A phenylalanine on a loop of the bacterial alkylated DNA repair dioxygenase AlkB was the landmark of this site, ringed by side chains from the nanobody designed against it. Every structure and outcome described here was predicted by computer, and none was measured.

The target sequence: MDNLSYSVGYLFAFTFKTVFILLDCNWTLPEIYKMKLFDIKVDHNKNLLPKGGTVNYYGKIFMDNEAEDYLDKLLNHIEWKNDEAIIFGKKIITKRKVAWYGEKPFQYTYSKTTKQALPWTTELLTLKNKVEHETGETYNSCLLNLYHDGSEGMAWHSDGEKDLKKNGAIASLSFGSERKFAFKHKETKEKVELILEHGSLLVMKDETQTNWLHRLPPTTKSQHPRVNLTFRTIIEN

The starting nanobody: QLQLVESGGGLVQAGGSMRLSCAASRNVEDFILGWHRQAPGKQRELVAKIEGTKTEYADSVKGRFTISRDNTKNTVYLQMNSLKVEDTAVYYCAAYSHYEKKDYWGQGTQVTVSS

Here is the predicted structure of the unmutated complex.
Amino acid sequence: MDNLSYSVGYLFAFTFKTVFILLDCNWTLPEIYKMKLFDIKVDHNKNLLPKGGTVNYYGKIFMDNEAEDYLDKLLNHIEWKNDEAIIFGKKIITKRKVAWYGEKPFQYTYSKTTKQALPWTTELLTLKNKVEHETGETYNSCLLNLYHDGSEGMAWHSDGEKDLKKNGAIASLSFGSERKFAFKHKETKEKVELILEHGSLLVMKDETQTNWLHRLPPTTKSQHPRVNLTFRTIIEN
Amino acid sequence: QLQLVESGGGLVQAGGSMRLSCAASRNVEDFILGWHRQAPGKQRELVAKIEGTKTEYADSVKGRFTISRDNTKNTVYLQMNSLKVEDTAVYYCAAYSHYEKKDYWGQGTQVTVSS
């Protein structure tokens, strides 16, 4: 029996979860297998934030072989460029690479440098459609980040660009190395952390960008790349 | 708006020590904080910066200067030891917001090292 039987097992798991709890360790392998598949299902409706916004973690939305295929395609086919910032009057070029794609050639001015979104690729359209189906939201742009290893990260920030749909959904699709992702409330300093898995989807919406910062901390434990796709909605002038 | 106010500058003999403070008008825990200096007739240069626990120093001050921060007081410090005449400059506190993608600067405090 291949991986397709495991996927269908989620649809049958409702009653088996209850039965497994009642009949500890006397179950056959197929019944235990069905219970384990059901028990690893992520509740994507659970809000990870205690207040002031909404963050839902969908878990993996791709099979492992699909996620690996997308990671390879993204690493090799995206037009990656080093990220740039002006900090204390000096231009800083980071090792982390970025790319920006969208349905139109949207313009974004950052530290007096104007960047323009590239048109969707076939792979990005497929991923966008998958994310829109999973979330029930629509997106018209995608910011991509390539972290070559754990030494690269993202400091505390919010996605607060004035051209973004206010309180709109922002979908984060992750491929490659698993990394810790952290939220911190701007006022209370309360923290929420999770691991963003290979092929997984996280959605931030409502007041999250107003009230919370988020960060991808550096780590010495990762030697492999991570690609993140951040789908957002740009409001045109 | 963020205001930065430096204090602690003044006159000191070569070989002496001095501590600069910079009070921020609001929480700066998530900022890159730094000290720059400008000697007469020279360009402003980075002296030290801190982001979280990560520090960076100009080569000319390594081992002599220490940047630190107290997030409960919204304050960044520069401990300057073994001061040299060459350290004479106006010292500026700086903060960079990743969120606003914007620098903030203090008004500066004069440090004069006499021989």

Residues are numbered sequentially along each chain, not by an antibody scheme. The phenylalanine, target Phe88, lay against binder Ile32, His36, Ala94, Tyr96, Asp103 and Trp105. Binder Asp30, His98 and Tyr99 met a second target loop, from Ala155 to Ser158, while binder Lys101 reached target Tyr108, Tyr110 and Glu161. This nanobody served as the first working design.

With aspartate in place of Glu29, in CDR1, computed binding went down. The glutamate had only grazed target Lys184 and Lys189, whereas the shorter aspartate formed a salt bridge with Lys189. The contacts did not explain the decline, and Glu29 was kept.

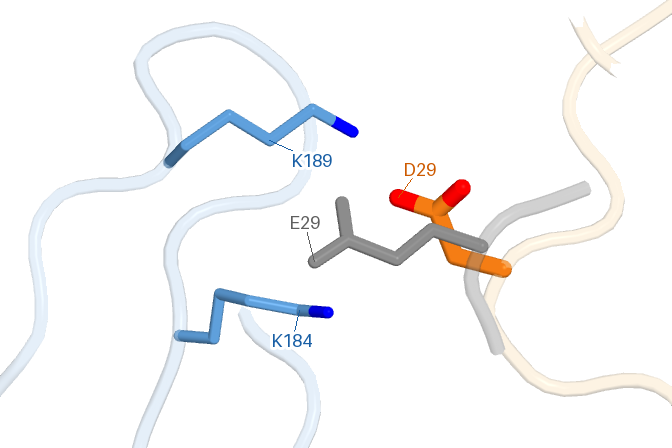
Aspartate (new, orange) in place of binder Glu29 (old, gray), with target Lys184 and Lys189 (blue). In every panel, a dashed line is a polar contact in that particular model; the discussion ignores those that don't recur across predictions.

Tyrosine in place of Asp30, also in CDR1, ranked far lower than the working design. The aspartate had rested on target Trp156 and Leu213 and formed a salt bridge with Lys184. The variant could not be placed reliably on the target, perhaps because a bulky neutral ring cannot supply that charge pairing.

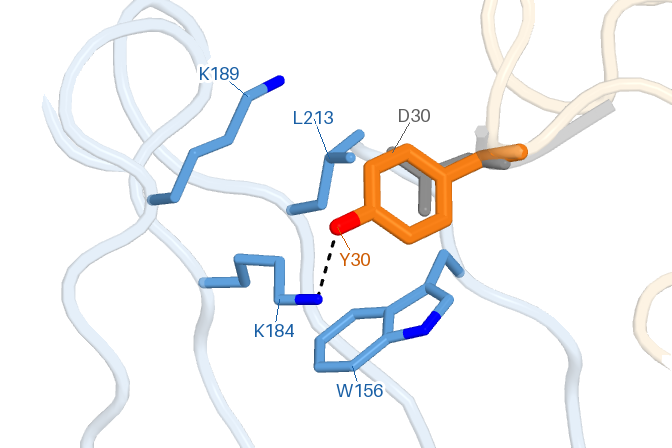
Tyrosine in place of binder Asp30, with target Trp156, Lys184, Lys189 and Leu213.

Phenylalanine in place of Gly34, in CDR1, was predicted to destabilize the complex severely. The glycine had made only glancing contact with target Phe88, and no dependable arrangement emerged for the variant. The added ring may have taken space that the target's own ring needed.

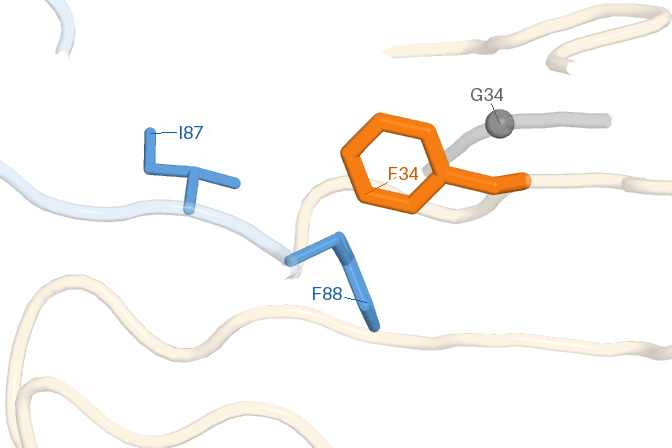
Phenylalanine in place of binder Gly34, with target Ile87 and Phe88.

The variant with valine in place of Tyr96, in CDR3, was expected to be a much weaker binder. Tyrosine had lain against target Ile87 and Phe88; with valine, the nanobody's position became uncertain. A short, branched side chain probably could not cover this nonpolar pair as a broad ring did.

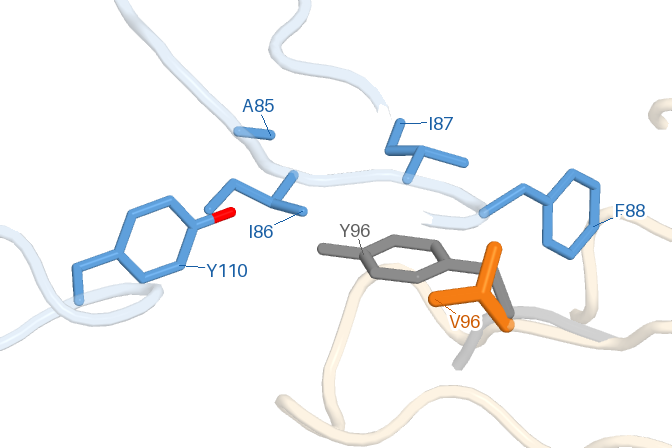
Valine in place of binder Tyr96, overlaid on the earlier pose, with target Ala85, Ile86, Ile87, Phe88 and Tyr110.

Asparagine in place of Asp30 sent computed binding sharply down. The contacts with target Trp156, Leu213 and Lys184 gave way to an unresolved interface. Asparagine is close to aspartate in size and shape but is neutral, which suggested that the charge facing Lys184 mattered.

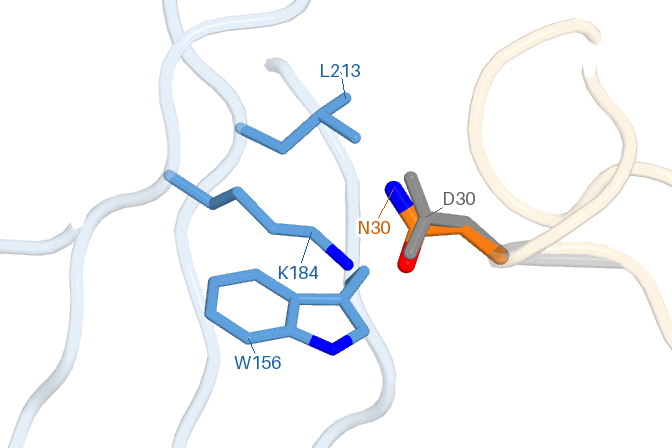
Asparagine in place of binder Asp30, overlaid on the earlier pose, with target Trp156, Lys184 and Leu213.

Methionine in place of Gly34 was expected to hurt badly. Where glycine had just brushed target Phe88, the variant gave no trustworthy contacts. A flexible chain thus shared the fate of a rigid ring, as if there were little room for either.

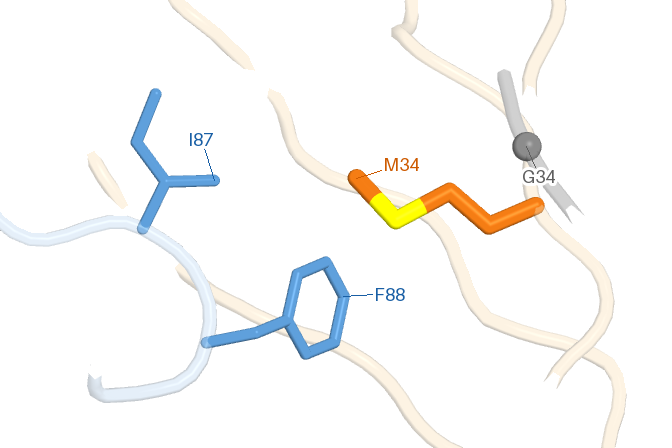
Methionine in place of binder Gly34, with target Ile87 and Phe88.

Leucine in place of Tyr99, in CDR3, ranked much lower. The tyrosine had leaned on target Ser158, and the variant had no well-defined placement. A purely nonpolar side chain may have been a poor partner for the serine's hydroxyl and backbone. The starting nanobody remained the working design.

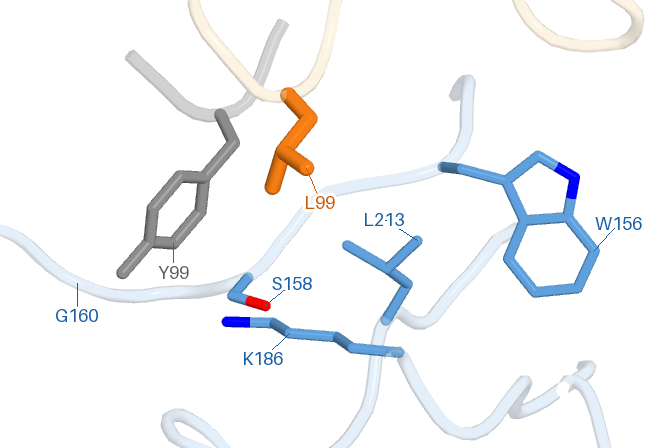
Leucine in place of binder Tyr99, with target Trp156, Ser158, Gly160, Lys186 and Leu213.

With aspartate in place of Tyr99, computed binding went up. Where tyrosine had simply touched target Ser158, aspartate hydrogen-bonded to both its side chain and its backbone, and fitted against target His157 and Leu213. A compact carboxylate accepts hydrogen bonds that leucine cannot, which plausibly accounted for their opposite outcomes. This variant became the working design.

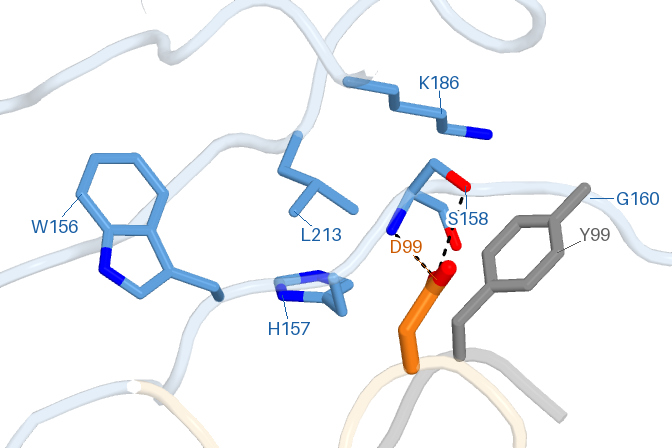
Aspartate in place of binder Tyr99, with target Trp156, His157, Ser158, Gly160, Lys186 and Leu213.

Tryptophan in place of Ala94, at the base of CDR3, was predicted to destabilize the new complex greatly. Alanine's methyl group had sat against target Phe88, and the variant found no convincing fit. As at position 34, added bulk seemed to crowd out the target's ring.

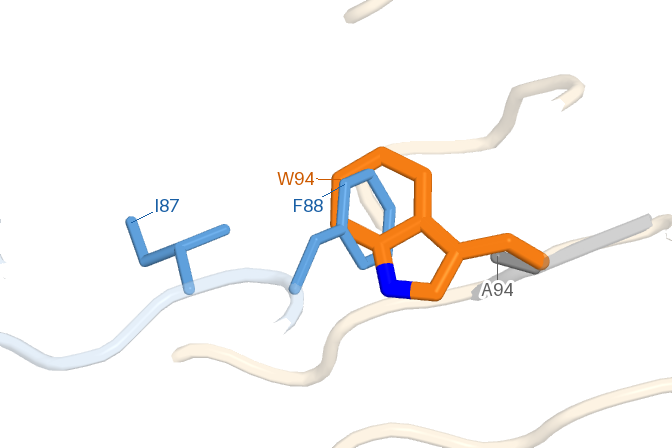
Tryptophan in place of binder Ala94, overlaid on the earlier pose, with target Ile87 and Phe88.

Arginine in place of Asp30 was expected to give a far weaker binder. In the working design, the aspartate still touched target Trp156 and paired with Lys184. The variant's contacts could not be established, but reversing the charge beside a lysine presumably turned attraction into repulsion.

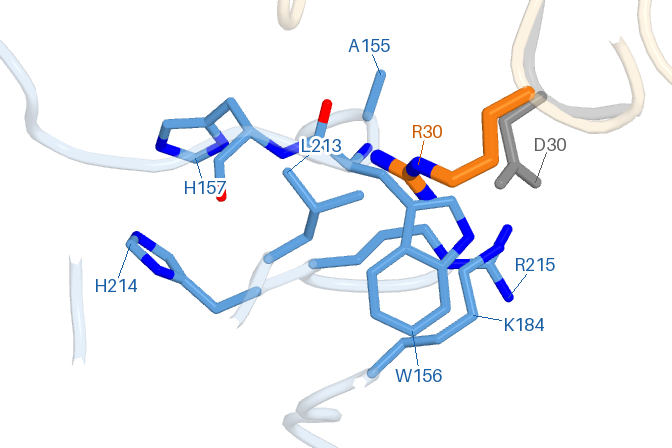
Arginine in place of binder Asp30, overlaid on the earlier pose, with target residues including Trp156, Lys184, Leu213 and Arg215.

With methionine in place of Asp30, computed binding fell steeply. Methionine lay against target Trp156, His157 and Leu213, and binder Glu29 took over the salt bridge to target Lys184. Meanwhile, binder Asp99 lost its hydrogen bond to the target Ser158 side chain and its contact with Leu213. Wider nonpolar contact apparently did not repay the loss of the aspartate and the disturbance nearby, so Asp30 stayed.

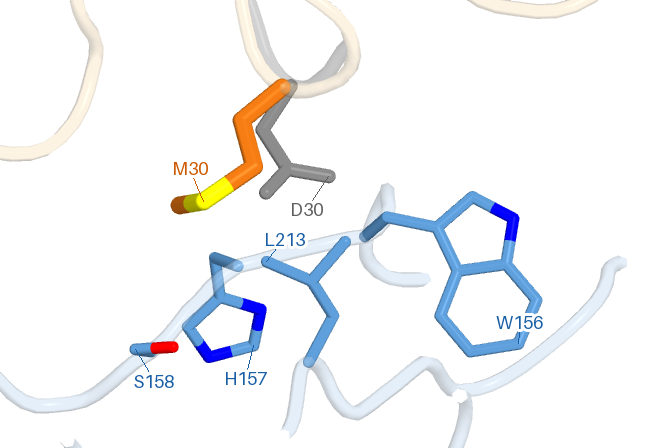
Methionine in place of binder Asp30, with the old binder overlaid on the new pose beside target Trp156, His157, Ser158 and Leu213.

Methionine in place of Asp103, in CDR3, was expected to hurt a great deal. The aspartate had touched target Phe88 and hydrogen-bonded to the backbone of Phe88 and Gly89. The variant's orientation was left in doubt, probably because methionine could not hold that backbone as a carboxylate did.

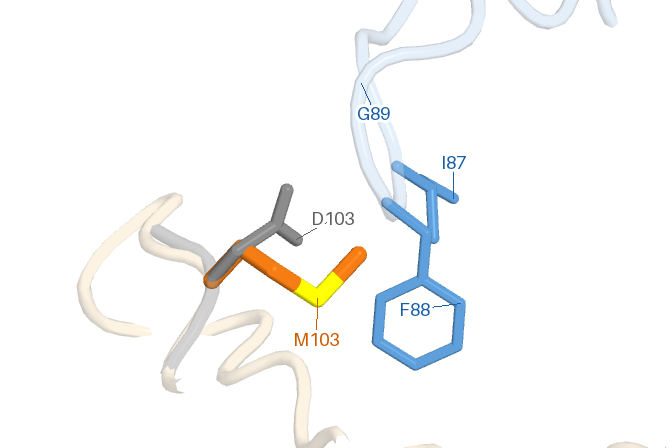
Methionine in place of binder Asp103, overlaid on the earlier pose, with target Ile87, Phe88 and Gly89.

Arginine in place of Lys54, in CDR2, ranked far lower and was set aside. The lysine had made no consistent contact with the target, and arginine preserved its charge, yet no reliable complex resulted. The contacts offered no explanation.

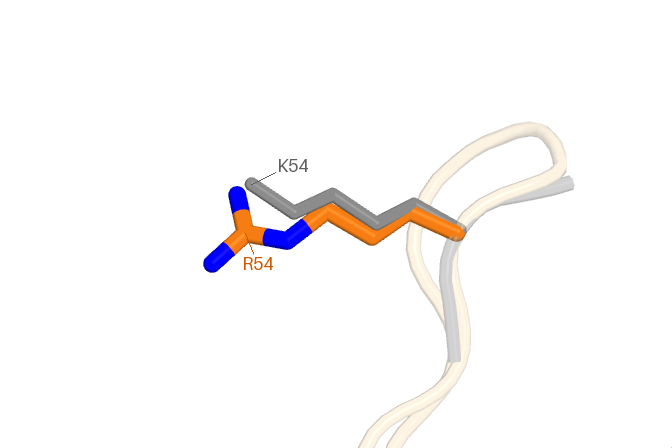
Arginine in place of binder Lys54, overlaid on the earlier pose, with no target residue near enough to be drawn.

Tyrosine in place of His98, in CDR3, was predicted to stabilize the complex, and the edit was carried forward. Both side chains rested on target Ala155. The larger ring may have covered the alanine's methyl group more fully, although no new contact supported this reading.

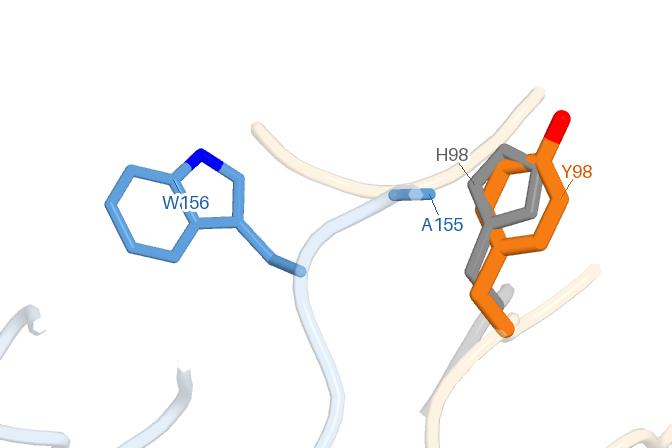
Tyrosine in place of binder His98, with target Ala155 and Trp156.

The best design overall combined aspartate in place of Tyr99 with tyrosine in place of His98. It ranked far higher than the start, and its interface was predicted with confidence. Binder Glu29 and Asp30 both formed salt bridges with target Lys184, while binder Lys101 kept only its contact with target Tyr110.

The final sequence: QLQLVESGGGLVQAGGSMRLSCAASRNVEDFILGWHRQAPGKQRELVAKIEGTKTEYADSVKGRFTISRDNTKNTVYLQMNSLKVEDTAVYYCAAYSYDEKKDYWGQGTQVTVSS

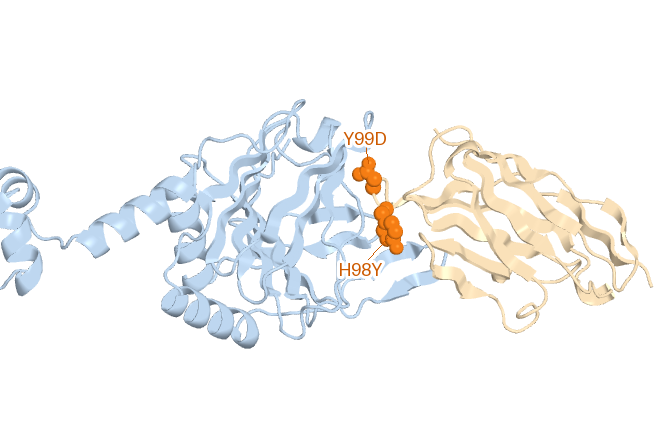
The whole final complex, with the target pale blue, the binder pale orange and the changed binder side chains, Tyr98 and Asp99, as orange spheres.

The predictions favored a binder that enclosed target Phe88 without crowding it: small residues at binder positions 34 and 94, an aromatic ring at 96, and aspartate at 103 to hold the loop's backbone. Binder Ile32, His36 and Trp105 completed the enclosure but were never varied. Elsewhere, they favored aspartate at 30 facing target Lys184, glutamate at 29 beside it, aspartate at 99 for hydrogen bonds to target Ser158, and tyrosine at 98 against target Ala155. They disfavored bulk at 34 or 94, neutral or positive residues at 30, valine at 96, nonpolar replacements at 99 or 103 and, for no visible reason, arginine at 54.